# Fitting a minibinder to a Bradyrhizobium transglycosylase

An arginine projects from a helix in the binding site of the transglycosylase SLT domain-containing protein from Bradyrhizobium, bringing a positive charge to a surface rich in hydrophobic side chains. The starting design against this target was a helical minibinder of 86 residues. Every structure and binding outcome described here was computed rather than measured.

Target sequence: MILLATIALLNIAYQIIRKPTELFAVVGHALDREPAETWARYGPLFRKHSTAAITPELLAALAQVESSGNPVARTYWRWRWSLNPLAIYKPASSAVGLFQMTDPAFVEAARFCVRGNAVTQTGCGSPFLYIRAIPSHAIELASVYLDRQVALVLTLAGDVKPSAQQKQDLAAFIHLCGAGPAAAYARRKFVMIAGTRCGDHLVAGYVGGVNAMKRQFARLAADQDH

Starting binder: MTEAEMFMRELKRSYYEMKEDGVVDKDTRAVLLFMLSTFADAKPDAMMEYLASMSVEDLKAIIRFVLGLQNGDDEEVESYVENYIP

Co-folded model of the target and the binder:
Amino acid sequence: MILLATIALLNIAYQIIRKPTELFAVVGHALDREPAETWARYGPLFRKHSTAAITPELLAALAQVESSGNPVARTYWRWRWSLNPLAIYKPASSAVGLFQMTDPAFVEAARFCVRGNAVTQTGCGSPFLYIRAIPSHAIELASVYLDRQVALVLTLAGDVKPSAQQKQDLAAFIHLCGAGPAAAYARRKFVMIAGTRCGDHLVAGYVGGVNAMKRQFARLAADQDH
Amino acid sequence: MTEAEMFMRELKRSYYEMKEDGVVDKDTRAVLLFMLSTFADAKPDAMMEYLASMSVEDLKAIIRFVLGLQNGDDEEVESYVENYIP
């Protein structure tokens, strides 16, 4: 009786701990939210972890476009069922959290932090303490990653002098396509070639969508003054 | 310390960090639940060994904790983090 009750409780505990993974795959979109809610919940964190190049409104726009402001978003949480039941439990990619950061991007960014709205390696915590599902960590690491990648791409592009808007367009381009295609874009003096694609996305459409979302967050920020 | 014990201390640290950051209770619970389930999927033997070392009372407590994360019982969540995670 006591041994059977202990085994039953152990099994219950194990099953309910593991069951939420399947639940997140099915109902994870219940945590998706509108831009106004994203800004209300995470606006202070976007400001805290912003840089000169990576503004709070840009961070908010990217979070909204990538995850609808959902801190536990994952590619696997979409409602697409596989004919192979075992494939349901395997992630389609390493992308996790507000910005859908992949494992390689995470490892790179975790070597740095944001202090005083600037990227630094001084006074940072240990890289292993970063967890992509934690909102402050996701926002900080996204800002680190994009700020460093914009600087790298501009160096690779040579003697370019981008406007603030062009730096932010470049950040969105990098996030979608990576540094290589973004460097070519910057070398063309930020001329967008019509029909350019990265994966399933038209780049011009993606950057335009990010900019539209940035304008919405700018309005939300201004309205916050009451 | 075992891997599971180290993970649970990280869960506690994450709880208080999110509260300090002003993360709303709904998002805090979702992140903790995600972290816990993700650990259990990645390290199923470590999680099983951790649970198997628990008393009946500790098993009941972690069941209430996980149900509190799922059902929005913030008092139960806080109580477990304060009293059952070293």

That arginine, target Arg41, joined target Arg33 in salt bridges to Asp27 on the binder's second helix. The binder's first helix lay against the target stretch from Leu129 to His137, while its third and fourth covered the target's N-terminal helix. Each candidate was compared with the baseline, the best design up to that point, and its replacements were carried forward only if it did better.

## The arginine patch and its neighboring surfaces

The first candidate changed aspartate 21 to glutamate and valine 24 to glutamate. The aspartate had rested on target Leu45 and hydrogen-bonded to Ser136, while the valine, in a loop, leaned on target Arg41. The pair was predicted to be harmless, and the baseline stood. Binder Glu24 formed a salt bridge with target Arg41 but also approached target Glu37, so attraction and repulsion may have cancelled.

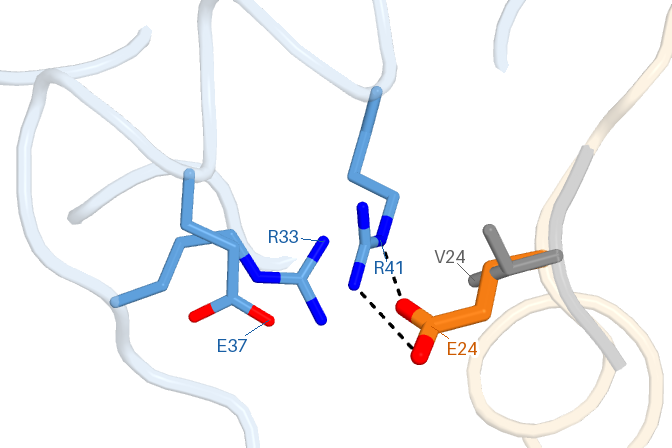
Valine 24 to glutamate near target Arg33, Glu37 and Arg41, with the old side chain gray, the new one orange and target residues blue. These views use one predicted model apiece and draw its polar contacts as dashes; the text follows the consensus of the predictions, so the two can differ.

In the first helix, glutamate 10 to methionine and serine 14 to alanine altered side chains touching target Ile131 and Ile134, respectively. In silico, this candidate roughly matched the baseline. Both new residues kept the same partners, suggesting little reward for extra hydrophobicity here.

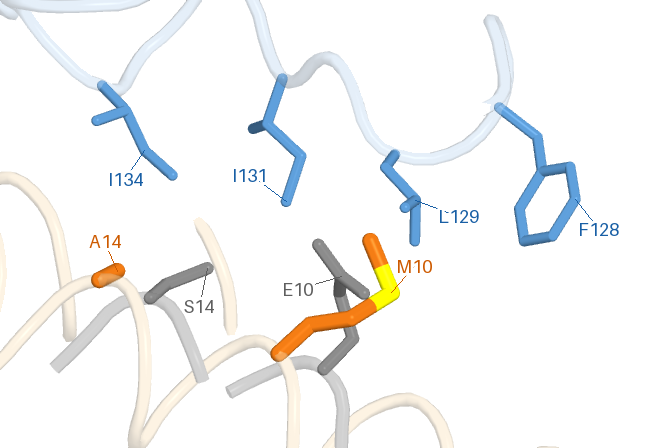
Glutamate 10 to methionine and serine 14 to alanine beside target Ile131 and Ile134.

Next came methionine 35 to tryptophan and serine 37 to threonine, in the second helix. The methionine had lain against target Ile131, and the serine had hydrogen-bonded to target Thr21. The candidate underperformed severely in silico, and the binder could not be placed reliably. A bulky indole or an added methyl branch may have crowded the interface.

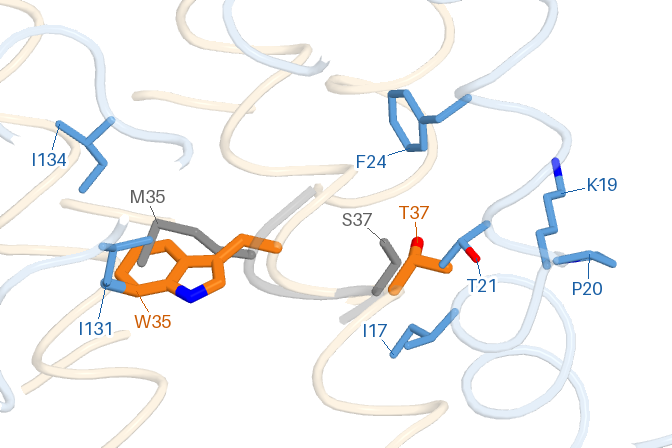
Methionine 35 to tryptophan and serine 37 to threonine, with target Thr21, Phe24 and Ile131.

Lysine 26 to glutamate, in the second helix, was paired with leucine 51 to phenylalanine, in the third. The lysine had touched target Leu31, and the leucine sat among target Leu10, Ala13, Tyr14 and Ile17. These replacements were predicted to be helpful, and both entered the baseline. Binder Glu26 made a salt bridge to target Arg41, while binder Phe51 kept the leucine's partners. An acid plausibly suited the arginine patch better than a lysine, though the ring may also have contributed.

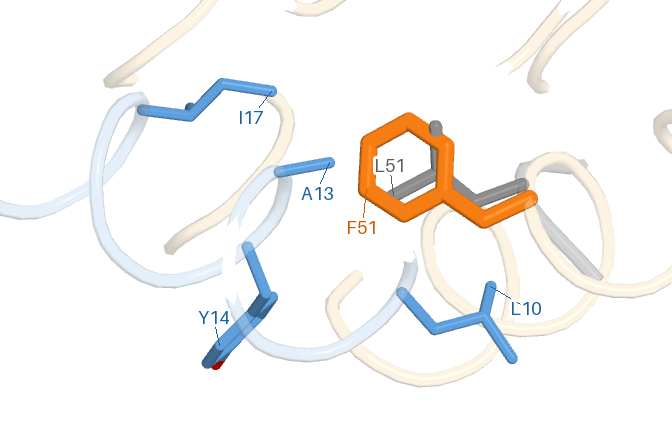
Leucine 51 to phenylalanine among target Leu10, Ala13, Tyr14 and Ile17.

Another candidate combined aspartate 27 to asparagine with leucine 59 to serine. The aspartate had bridged target Arg33 and Arg41 and hydrogen-bonded to Tyr42, while the leucine, in the fourth helix, touched target Leu9. This was predicted to be very harmful, and no dependable binding arrangement emerged. Asparagine lacks the charge for salt bridges and serine offers little hydrophobic surface, so either loss could have been responsible.

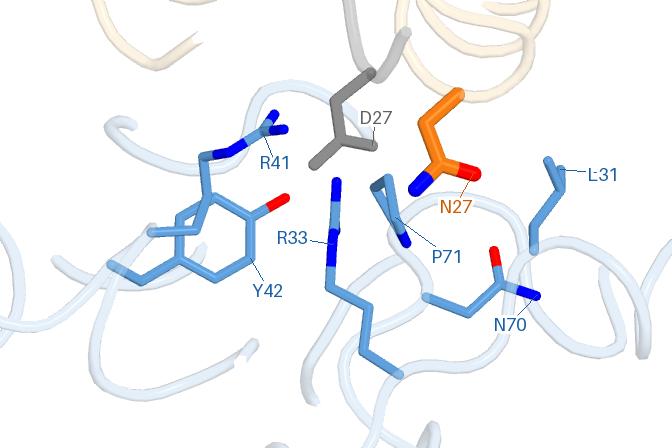
Aspartate 27 to asparagine near target Arg33, Arg41 and Tyr42.

## The target's N-terminal helix

Phenylalanine 51 to tyrosine added a hydroxyl to the ring lying among target Leu10, Ala13, Tyr14 and Ile17. With it came lysine 60 to tyrosine, at a fourth-helix contact with target Leu9. The candidate underperformed in silico. Binder Tyr51 lost touch with target Tyr14, and binder Tyr60 found no lasting partner. The polar hydroxyl may have fitted poorly on this hydrophobic face.

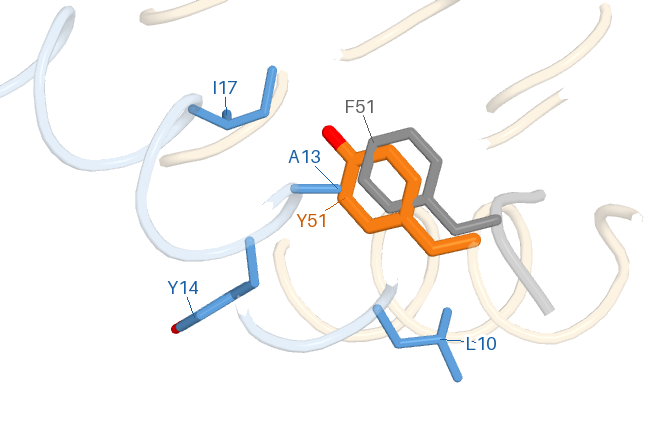
Phenylalanine 51 to tyrosine beside target Leu10, Ala13, Tyr14 and Ile17.

The same ring was exchanged in phenylalanine 51 to valine, alongside aspartate 21 to phenylalanine at the contact with target Leu45 and Ser136. Together they were predicted to be strongly harmful, leaving the binder's placement uncertain. Valine may have been too short to reach across the target helix, or the new ring too large for the aspartate's space.

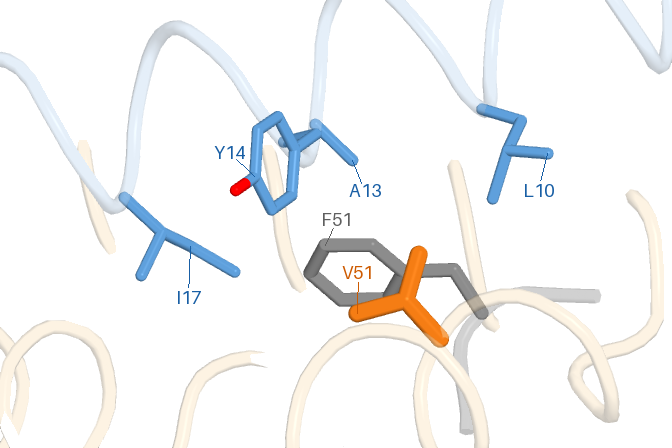
Phenylalanine 51 to valine facing target Leu10, Ala13, Tyr14 and Ile17.

Serine 14 to alanine returned, now with methionine 48 to leucine in the third helix. The old side chains had met target Ile134 and Tyr14, respectively. The replacements were predicted to be harmless but were not retained. Contacts were unchanged, as seems reasonable for such conservative exchanges.

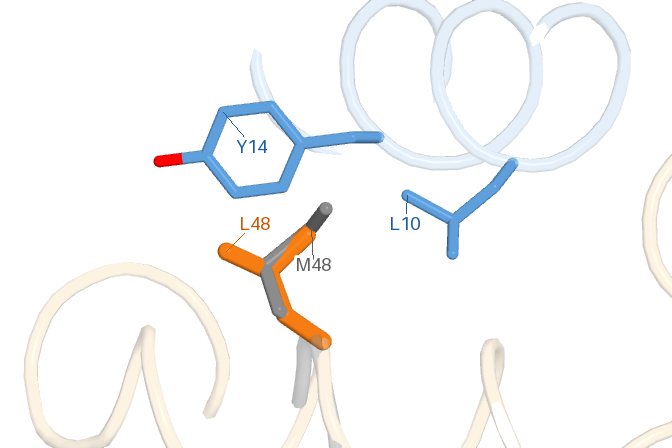
Methionine 48 to leucine near target Leu10 and Tyr14.

## The target loops and the binder's second helix

Glutamate 10 to glycine removed a side chain resting on target Ile131, while threonine 38 to glutamate replaced one that only grazed target Trp77. This candidate outperformed the baseline in silico and took its place. Binder Glu38 reached target Arg74 to form a salt bridge, binder Asp41 gained a hydrogen bond to target Thr21, and the glycine made no persistent contact. The new charge pair was a plausible cause, although it was never tested alone.

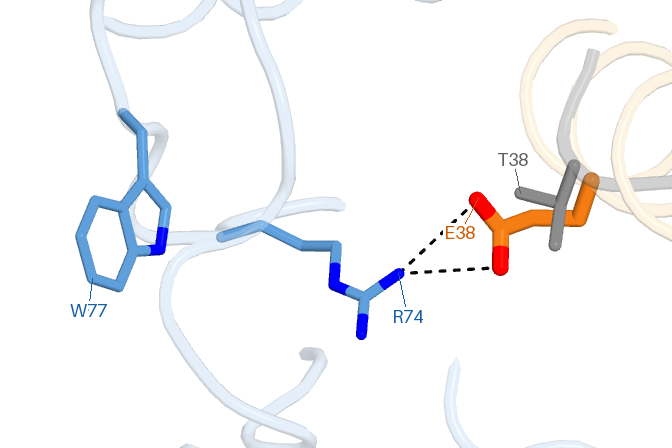
Threonine 38 to glutamate beside target Arg74 and Trp77.

Glutamate 17 to aspartate shortened a first-helix residue hydrogen-bonded to target His137. It came with leucine 36 to methionine, where contact with target Ile17 had been faint. The combination was predicted to be harmful. Binder Met36 settled against target Ile17, but binder Asp17 no longer held the histidine, probably because its reach was too short.

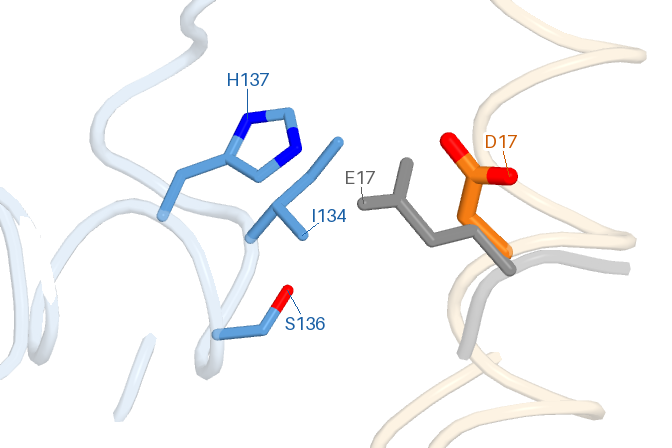
Glutamate 17 to aspartate near target Ile134, Ser136 and His137.

Methionine 18 to phenylalanine and alanine 30 to serine both altered light contacts. The methionine had brushed target Ile134 and Pro135, and the alanine had skimmed target Phe24, Leu31 and Val72. In silico, the candidate underperformed by a wide margin and gave no trustworthy complex. Those slight contacts did not explain the result, though a rigid ring or a hydroxyl in hydrophobic surroundings might have been costly.

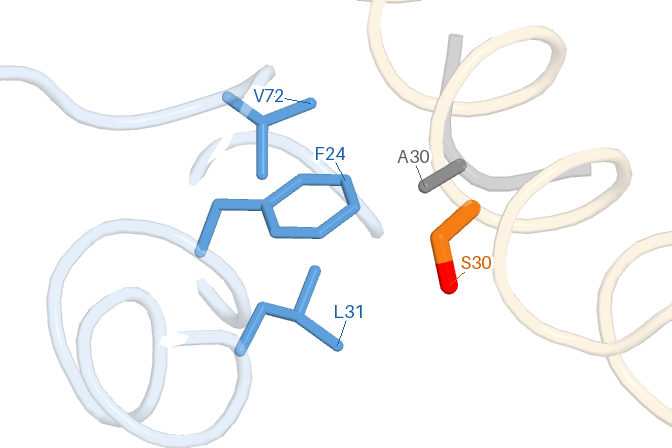
Alanine 30 to serine among target Phe24, Leu31 and Val72.

Leucine 33 to valine changed a contact with target Pro20, and valine 66 to isoleucine changed a fourth-helix contact with target Ile16 and Ile17. Predicted to be harmless, they left the baseline as it was. Both kept their partners, and binder Val33 also met target Phe24. These positions apparently tolerated modest changes in aliphatic shape.

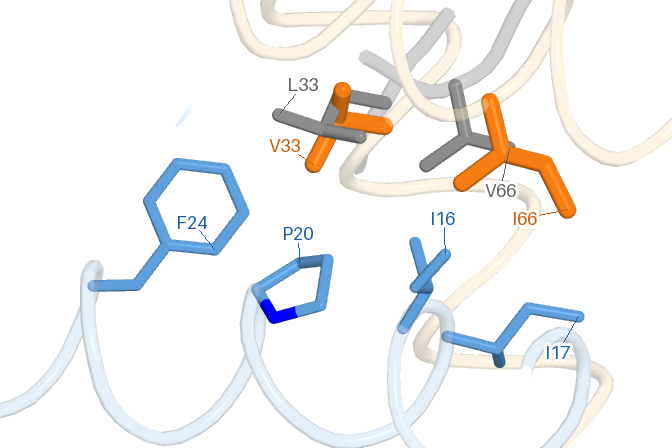
Leucine 33 to valine and valine 66 to isoleucine, with target Ile16, Ile17, Pro20 and Phe24.

Serine 14 to alanine was then combined with threonine 28 to isoleucine. The serine by now only brushed target Ile131 and Ile134, and the threonine had no regular target partner. The candidate performed about as well as the baseline in silico. Binder Ala14 rested on target Ile134, while binder Ile28 stayed unengaged, which may explain the lack of effect.

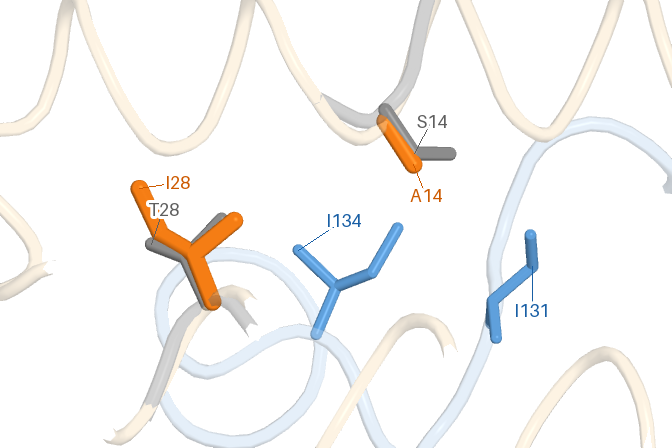
Serine 14 to alanine and threonine 28 to isoleucine, with target Ile131 and Ile134.

Valine 23 to alanine trimmed a loop residue touching target Pro135. Phenylalanine 34 to tryptophan enlarged a ring nestled among target Phe24, Val72, Arg74, Val96 and Ala133. The pair was predicted to be very harmful. The alanine lost the proline contact, and although the tryptophan kept most of its neighbors, binder Asp27 and Val31 no longer lay against target Pro71. The larger ring may have wedged the second helix out of position.

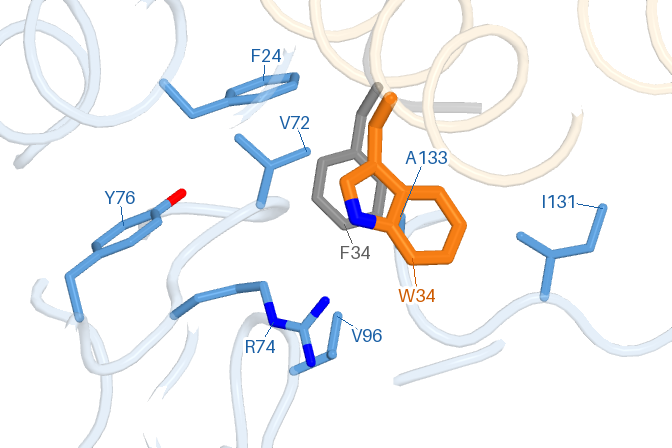
Phenylalanine 34 to tryptophan among target Phe24, Val72, Arg74, Val96 and Ala133.

## The binder's third and fourth helices

Phenylalanine 51 to leucine restored the original residue facing target Leu10, Ala13, Tyr14 and Ile17. Alongside it, isoleucine 63 to arginine replaced a contact with target Leu9, Ala13 and Ile16. The candidate outperformed the baseline in silico, and both replacements were carried forward.

Binder Leu51 now met target Ile12, Ala13 and Ile16, and binder Arg63 lay against target Ile12 without forming a salt bridge. Binder Leu36 and Ala40 gained contacts with target Ile16 and Ile17, respectively, while binder Asp41 lost its salt bridge to target Arg18. This pattern suggested that the target helix had settled differently against the binder. Since gains accompanied both the arrival and the removal of phenylalanine 51, neither residue could be called better there on its own.

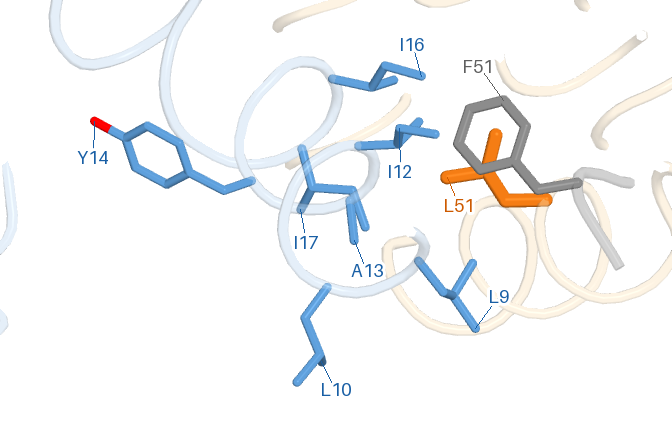
Phenylalanine 51 to leucine, with target Leu10, Ile12, Ala13, Tyr14, Ile16 and Ile17.

## Around target His137

Glutamate 17 to arginine and glutamate 38 to arginine reversed the charges facing target His137 and Arg74, respectively. The reversals were predicted to be harmful. Binder Arg17 hydrogen-bonded to target Ser136 and His137, while binder Arg38 lay against target Trp77 and the salt bridge was gone. Losing that charge pair was a likely cost, though the other reversal may have shared the blame.

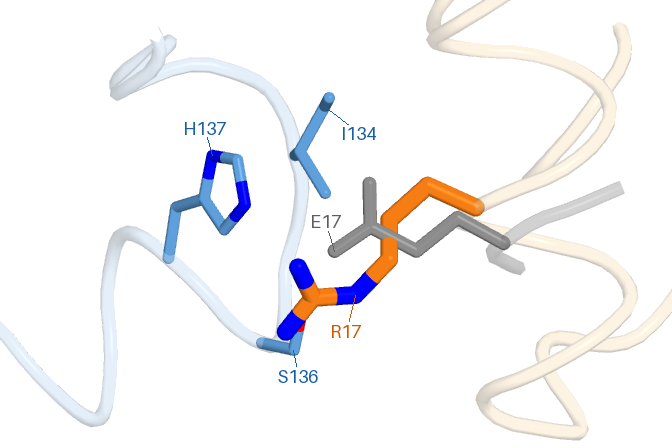
Glutamate 17 to arginine near target Ile134, Ser136 and His137.

Glutamate 17 to tyrosine came with aspartate 41 to glutamate, changing the hydrogen-bond partners of target His137 and Thr21. This candidate greatly underperformed in silico. The tyrosine touched target Ile134 and His137 without a hydrogen bond, and binder Glu41 only grazed target Thr21 and Lys90. Hydrogen bonds depend on distance and direction, and the added ring contact apparently could not replace them.

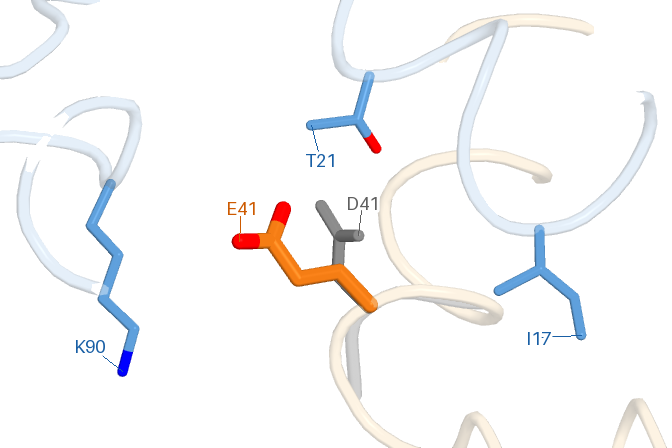
Aspartate 41 to glutamate near target Ile17, Thr21 and Lys90.

Glutamate 17 to histidine again changed the partner of target His137, while valine 66 to glycine removed a side chain resting on target Ile16. Together they were predicted to be harmful. Binder His17 hydrogen-bonded to target Ser136 and His137, but the glycine scarcely reached target Ile16, which also lost contact with binder Leu36 and Leu51. Looser packing, perhaps compounded by glycine's tendency to destabilize helices, offered a reasonable explanation.

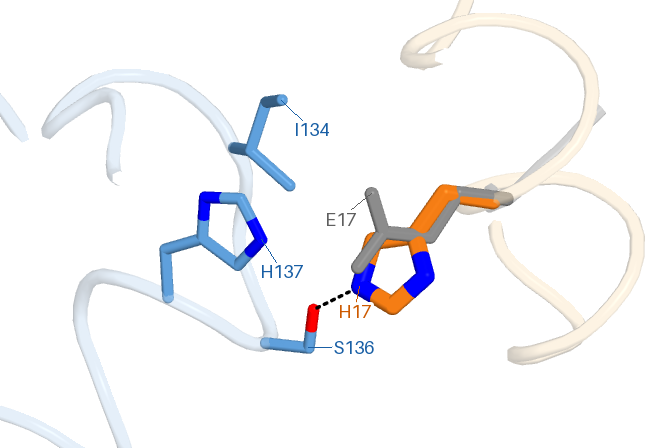
Glutamate 17 to histidine beside target Ile134, Ser136 and His137.

## The whole interface

The best design was the baseline that gained Arg63 and returned to Leu51, and it far outperformed the starting binder in silico. Its net replacements were glutamate 10 to glycine, lysine 26 to glutamate, threonine 38 to glutamate and isoleucine 63 to arginine.

Final binder: MTEAEMFMRGLKRSYYEMKEDGVVDEDTRAVLLFMLSEFADAKPDAMMEYLASMSVEDLKAIRRFVLGLQNGDDEEVESYVENYIP

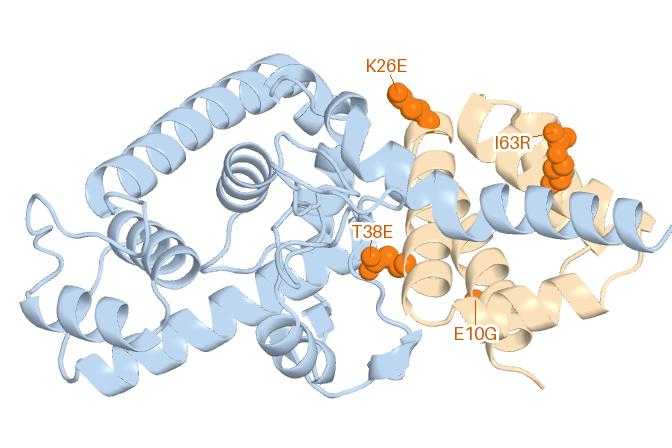
The final complex, with the target pale blue, the binder pale orange and side chains that differ from the start as orange spheres.

Because replacements came in pairs, preferences at single positions remain inferences. The predictions favored acids facing the target's arginines: binder Glu26 and Asp27 at the Arg33 and Arg41 patch, and binder Glu38 at Arg74. They also favored keeping binder Glu17 within hydrogen-bonding reach of target His137, and binder Ser37 and Asp41 at target Thr21.

For hydrophobic packing, they favored binder Phe34 in the pocket around target Phe24 and Val72, flanked by a small Ala30 and by Val31 and Met35 on the same binder helix. The target's N-terminal helix was best covered by leucine or phenylalanine at binder position 51, leucine at 59, and valine or isoleucine at 66. The predictions argued against neutralizing or reversing the binder's salt-bridging acids, changing the acids' length at 17 or 41, adding aromatic bulk at 18, 21, 34 or 35, and placing small or polar side chains at 51, 59 or 66.